# Side-chain chemistry at a minibinder interface with an F420-dependent enzyme

The target, a PPOX class probable F420-dependent enzyme from Amycolatopsis cihanbeyliensis, presents a surface where charged, aromatic and aliphatic groups lie close together. A binder must cover nonpolar surface there without leaving polar groups stripped of water and unpaired.

Target sequence: MAKRTLVRVSKRLPKHPAMARSVVRWKPGVENRPGWRHHVRLTDMTDVLPAPDTPFGDRVRQRLRTEPVIWLVTVGADGTPQPNPVWFLWEDGDTVLTYNLPSAYRMTHIRDRPRVSLHFDSDGDGEDIVILKGTARFAEDQPSALETPAFLEKYRDGMVRVTGSPERFSETYSAAVRIRIEKVRGF

Starting binder, 66 residues: MSERELRERLEAQLEWLDEDDPDYDPRIEEFLRRALRRLDEGPPDAEDSARAVLFFAFSSDPPPDD

Here is the predicted structure of the unmutated complex.
């Protein structure tokens, strides 16, 4: 019986935040040459995660590598955060890849408001917390899920369960979004 | 989650679908109905399929309230 009233506040904003790679890494001690002047920053894209070989840094990497589901939070025009659970792929870099229905409302949120957050479930008692902050973009040059071997390996059985085949899944969930990780917090 | 609860949730998702919604996708309806048929047919993975379909059907939010 519920009547759905659509309030469509749609403004196409073609700009995405610029992806800045501002990191120039200083090599220790050896390769200062006359005339080579780069500002070296130790803020590497791979360094946005907590340090490896620490309990939290290892835990974050373990969850990004192995967890099947993460919560993606986007914000629409009315300012309300919208959480959605999504499949995702992380390949030891600075981005997380998702495949989405092109018609999902979160696509309009990302187009207009690309700053997002990601988080995993806690342990149920408010511990084992991993929260990521980042910027989403449409990855129009990304191959489909079927053509992305690591994603297919991670989710092939699930694709069969959802749609009957990896081919059907890839045709259906065809909107690739990449989220650049900018900050991680938790404990 | 019991099979009965899974069936109830699949049916609720189907009733919630609205062809007039801008994010409506008839393929989501197809997957929901397939999951219900598989619960009726009883293959060993029918409940896992139902959970997976609910996961993907759930990922669309309704439009903002008026």

All structures and effects described here are predictions from a structural model and remain unverified by experiment. Each step modifies the current lead, initially the starting binder, and is compared with it. Replacements are always in the binder.

## The binder's helices and first connecting loop

If the binder is edited by D48Y, it is predicted to bind the target less strongly. This replacement exchanges a carboxylate in helix 3 for an aromatic ring. Neither the starting binder nor the variant has a reliably placed interface, so no contact explains the decline, and Asp48 stays.

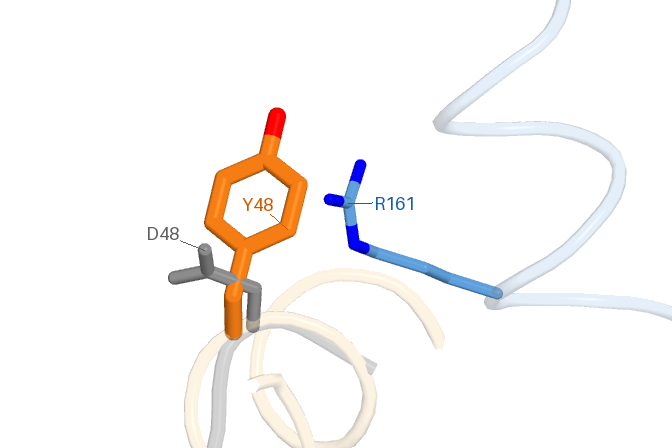
D48Y near target Arg161, with the old binder laid onto the new pose; in close-ups the old side chain is gray, the new one orange and target residues blue. Each close-up shows one of several predicted models, with close polar atoms joined by dashes; only those that persist from model to model count as bonds in the text.

If P22L and E30L go ahead, the current lead is expected to remain the better binder. Leucines displace a rigid loop proline and a helix 2 acid, but the added hydrophobic surface yields no dependable binding mode. Neither is kept.

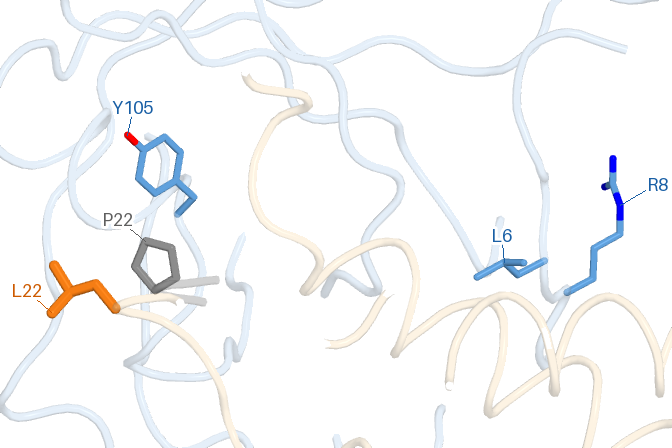
P22L with target Leu6, Arg8 and Tyr105.

The D48E and F55V pair is modelled as roughly affinity-neutral and is set aside. Within helix 3, it lengthens an acid and shrinks an aromatic side chain. With the binder's placement still uncertain, this tolerance says little about either position.

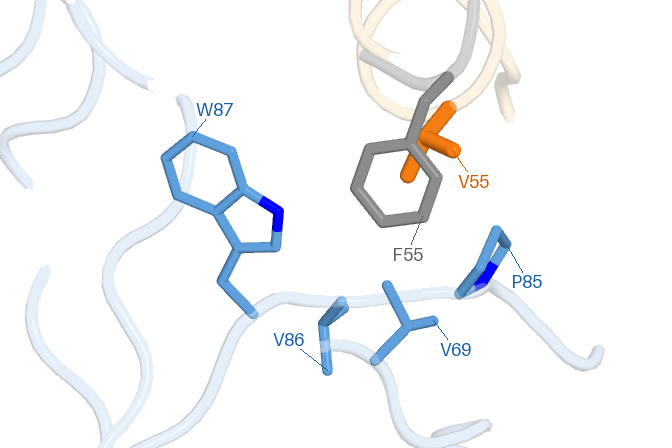
F55V with target Val69, Pro85, Val86 and Trp87.

D25Q is worth a look, because it is predicted to impair binding. It removes a negative charge from the loop before helix 2, although the unresolved interface offers no explanation. Asp25 is retained.

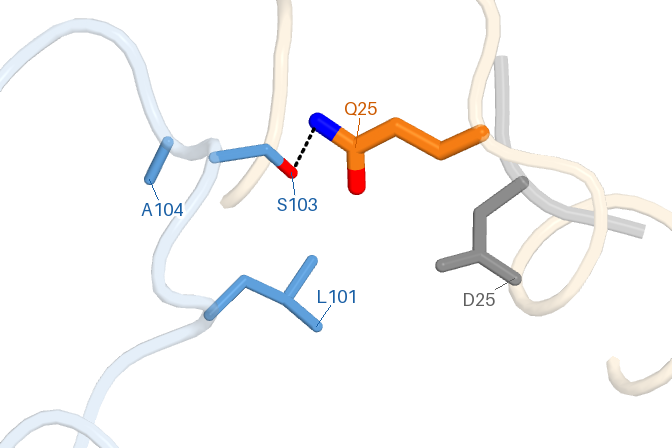
D25Q with target Leu101, Ser103 and Ala104.

With R34F and F58Y, the binder is expected to bind about as strongly as before. Helix 2 trades a cation for a ring and helix 3 gains a hydroxyl, without settling the docking. The current lead is unchanged.

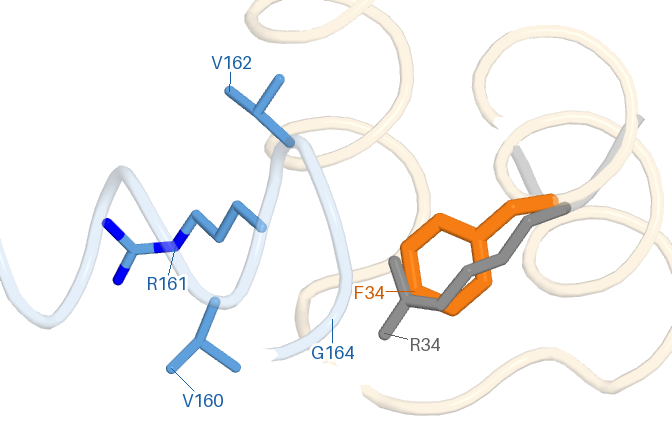
R34F with target Val160, Arg161, Val162 and Gly164, the old binder laid onto the new pose.

If L17G and E30Q are introduced, the current lead keeps the higher predicted affinity. Glycine may destabilize helix 1, while glutamine neutralizes a helix 2 charge. No trustworthy contacts distinguish these possibilities, and both replacements are dropped.

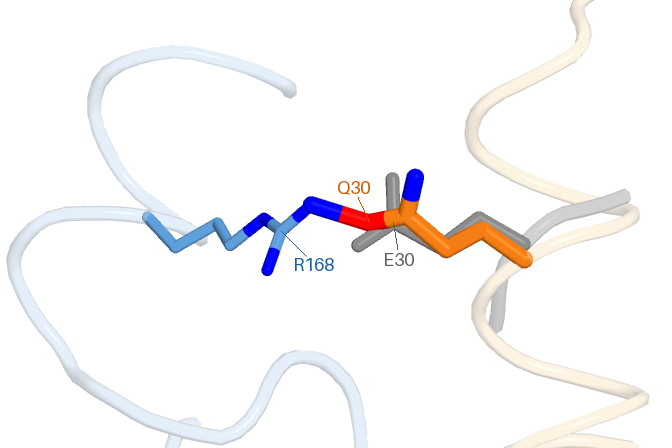
E30Q with target Arg168.

The D25H and R27K variant is computed to be affinity-reducing and is discarded. The loop loses an acid and helix 2 exchanges guanidinium for an amine, but the binding mode remains too uncertain to show why this matters.

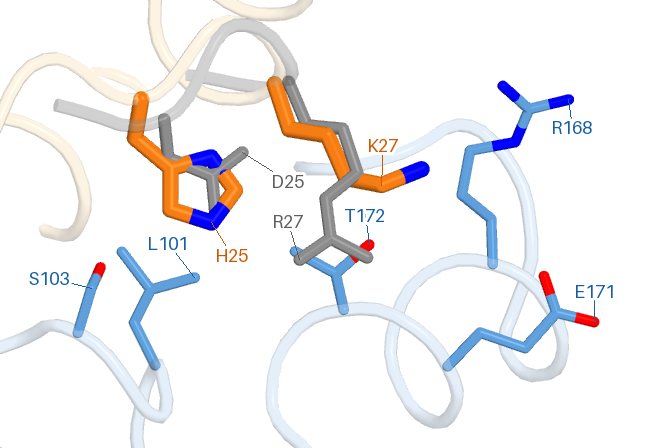
R27K and D25H with target Leu101, Ser103, Arg168, Glu171 and Thr172.

W16H with P22G deserves attention, because it greatly improves predicted binding. A defined interface now emerges. Binder His16, in helix 1, only grazes target Met1 and Ala2, while the backbone of binder Gly22 hydrogen-bonds to target Tyr105. Glycine's flexibility may let the loop reach this partner, though the smaller ring at position 16 could also contribute. Both replacements enter the current lead.

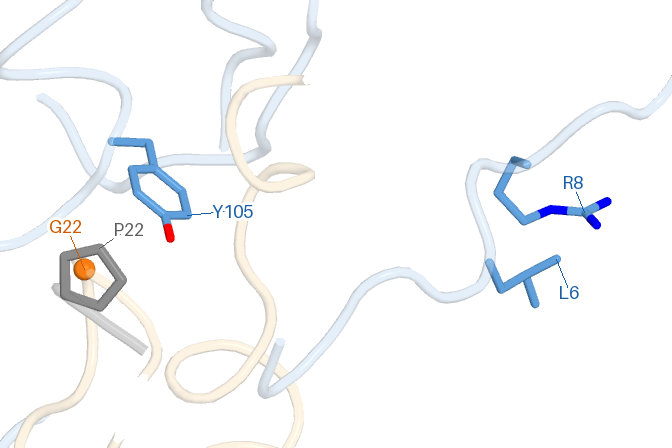
P22G with target Leu6, Arg8 and Tyr105.

## The faces of helices 2 and 3

If the binder is edited by F56M, it is predicted to bind less strongly. The flexible methionine in helix 3 meets the same target residues as the ring did: Trp87, Val162, Phe169 and Tyr173. However, the binder shifts. Its Ser59 gains hydrogen bonds to target Pro85 and Arg106, while its Gly22 and Asp23 lose target Tyr105 and its Ser60 loses a hydrogen bond to target Asn84. These losses plausibly outweigh the gains in this background, and Phe56 stays.

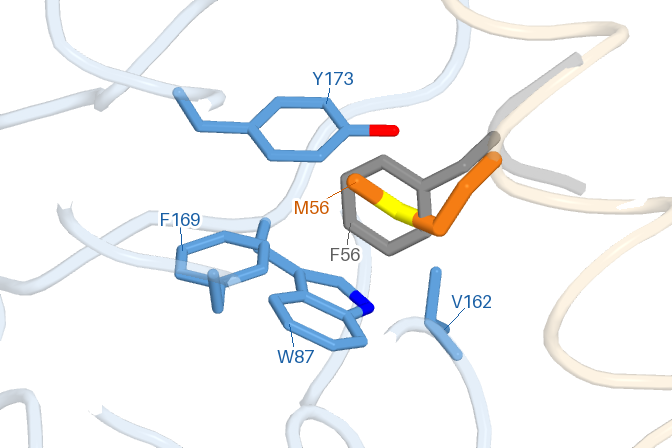
F56M with target Trp87, Val162, Phe169 and Tyr173.

If R27K and F31L go ahead, the current lead is expected to be by far the better binder, so both are rejected. In the current lead's helix 2, Arg27 lies against target Arg168 and Thr172 and hydrogen-bonds to the backbone of target Glu171. Binder Phe31 covers target Thr163, Arg168 and Thr172. The variant has no reliable docking, perhaps because lysine and leucine cannot reproduce those broad, flat contacts. Their individual effects are not separated.

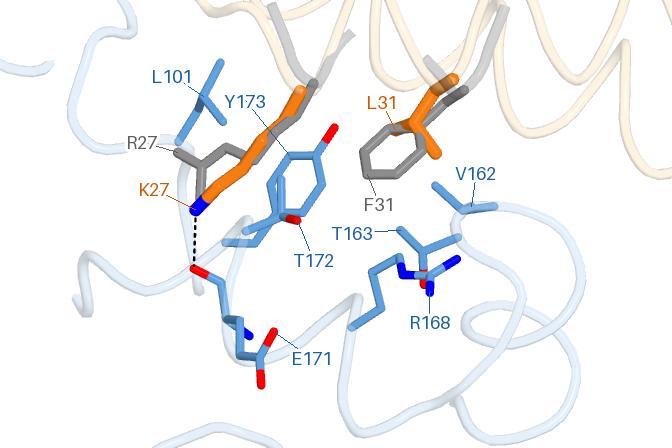
F31L and R27K with target Leu101, Val162, Thr163, Arg168, Glu171, Thr172 and Tyr173.

The H16Y and S59L variant is modelled as strongly affinity-reducing and is not kept. Binder His16 and Ser59 make only glancing contacts beforehand, the latter from helix 3 to target Lys3 and Asn84. Enlarging both abolishes the defined binding mode. Crowding is a possible cause, but such light contacts do not establish it.

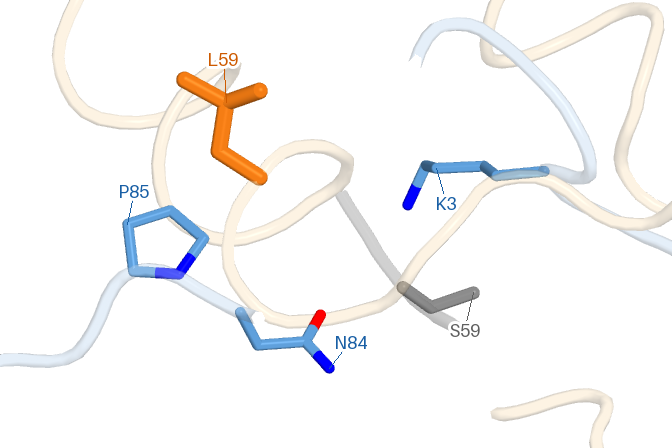
S59L with target Lys3, Asn84 and Pro85, the variant laid onto the earlier design's pose.

## The binder's tail and neighboring helical contacts

D61Y is worth a look, because it improves predicted binding. In the binder's tail, Asp61 offers only a backbone hydrogen bond to target Gln82. Tyr61 instead rests against target Leu101, Ser103, Ala104 and Tyr105, and hydrogen-bonds to Ser103. A ring bearing a hydroxyl appears well suited to this partly polar patch.

The binder also moves: His16 and Asp20 take over from Gly22 and Asp23 as its partners for target Tyr105, and its Arg27 leaves target Arg168. Tyr61 joins the current lead.

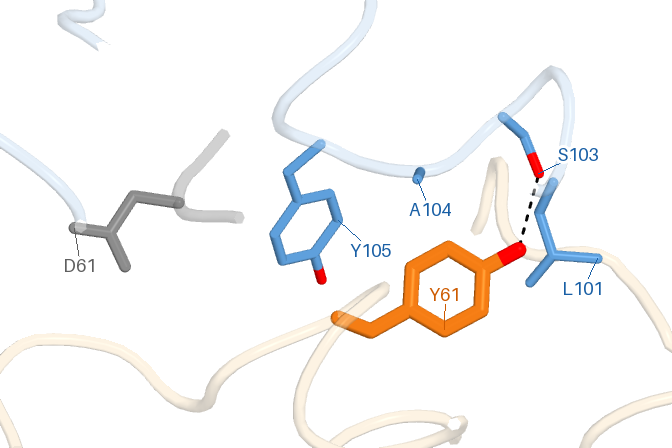
D61Y with target Leu101, Ser103, Ala104 and Tyr105, the old binder laid onto the new pose.

With I28V and V53F, the binder is expected to bind less strongly. The smaller residue in helix 2 still touches target Leu101, and the larger one in helix 3 still touches target Val162. Binder Asp25 gains a backbone hydrogen bond to target Ser103, but binder Ser60 loses contact with target Leu101. The new sizes may fit less closely, and neither is adopted.

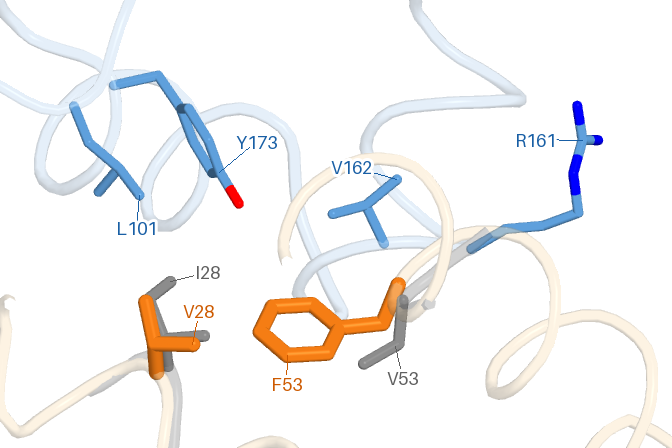
V53F and I28V with target Leu101, Arg161, Val162 and Tyr173.

If D48W and Y61T are introduced, the current lead remains far stronger in predicted affinity and is retained. Binder Asp48 scarcely reaches target Arg161, whereas Trp48 lies against it and adds a backbone hydrogen bond. Binder Thr61, however, keeps no stable target contact. Binder His16 also loses target Tyr105, and binder Ser60 loses target Ala104. Removal of the tyrosine is the likelier cause, consistent with its benefit when introduced alone.

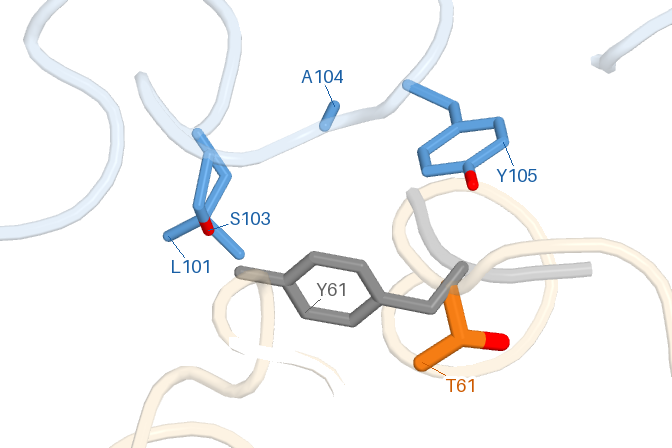
Y61T with target Leu101, Ser103, Ala104 and Tyr105.

The E47M and F56M variant is computed to be affinity-enhancing and becomes the current lead. Position 47 in helix 3 has no lasting target contact with either side chain, and Met56 retains the phenylalanine's partners, target Trp87, Val162, Phe169 and Tyr173. Binder Asp25 exchanges packing against target Leu101 for a backbone hydrogen bond to target Ser103. Binder Arg27 loses its bond to target Glu171, and binder Ala52 leaves target Val162.

These contacts do not clearly explain the gain. Since F56M alone was unfavorable earlier, the difference may reflect Met47, the presence of Tyr61, or both.

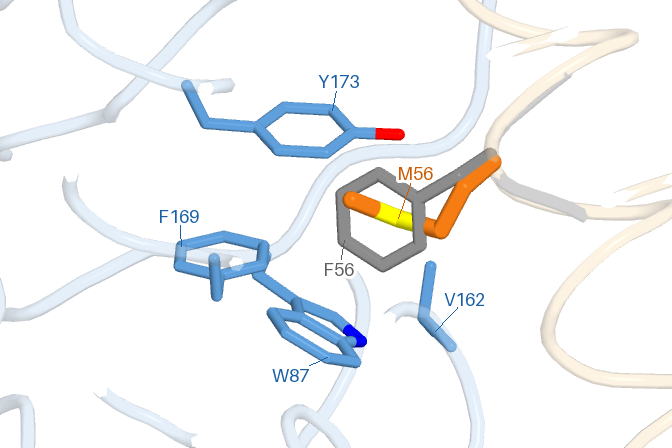
F56M with target Trp87, Val162, Phe169 and Tyr173, the old binder laid onto the new pose.

S49D merits a look, because it leaves predicted binding essentially unchanged. Both serine and aspartate at this helix 3 position lie against target Arg161. The added negative charge forms no salt bridge, which may explain the lack of benefit. Ser49 stays.

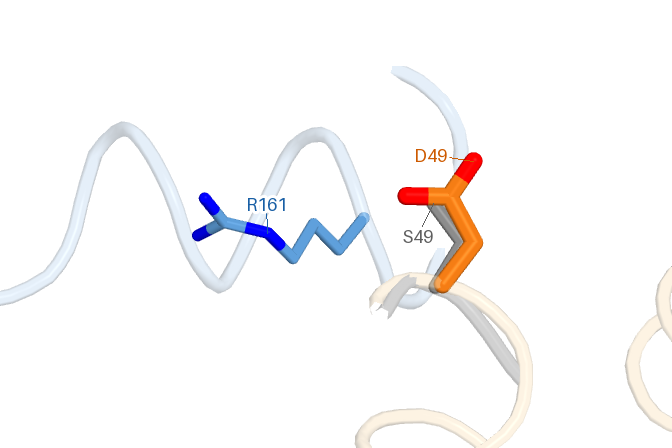
S49D with target Arg161.

## The assembled interface

The best design carries W16H, P22G, E47M, F56M and D61Y. It has a confidently modelled interface and is predicted to bind far better than the starting binder.

Its sequence: MSERELRERLEAQLEHLDEDDGDYDPRIEEFLRRALRRLDEGPPDAMDSARAVLFMAFSSYPPPDD

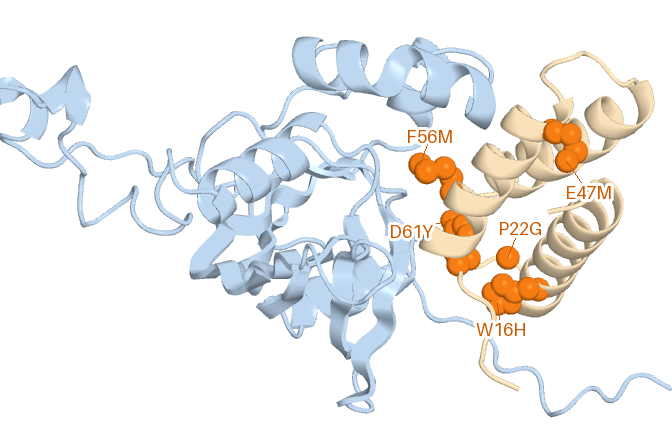
The whole final complex, with the target pale blue, the binder pale orange and side chains that differ from the start as orange spheres.

The predictions favor a binder that surrounds the target segment from Leu101 to Arg106. Tyrosine at binder position 61 has the clearest support, combining ring packing with a hydrogen bond. Binder His16 and Asp20 supply polar partners for target Tyr105, binder Ile28 covers target Leu101, and the small Ser59 and Ser60 hydrogen-bond to target Pro85, Tyr105 and Arg106. Glycine at binder position 22 is favored, though only tested alongside His16.

Helix 3 supplies the main hydrophobic contacts. Its Phe55 lies against target Val69, Pro85, Val86 and Trp87, its Val53 meets target Val162, and position 56 takes a large nonpolar side chain, with methionine or phenylalanine preferred according to context. In helix 2, the favored arrangement has Arg27 against target Thr172, Phe31 over target Thr163 and Arg168, and Glu30 in a salt bridge with that arginine.

The predictions argue against losing the ring at binder position 61, replacing Arg27 and Phe31 together, enlarging positions 16 and 59 together, or combining a smaller residue 28 with a bulkier residue 53. Added bulk or negative charge beside target Arg161 shows no predicted advantage in the variants tried.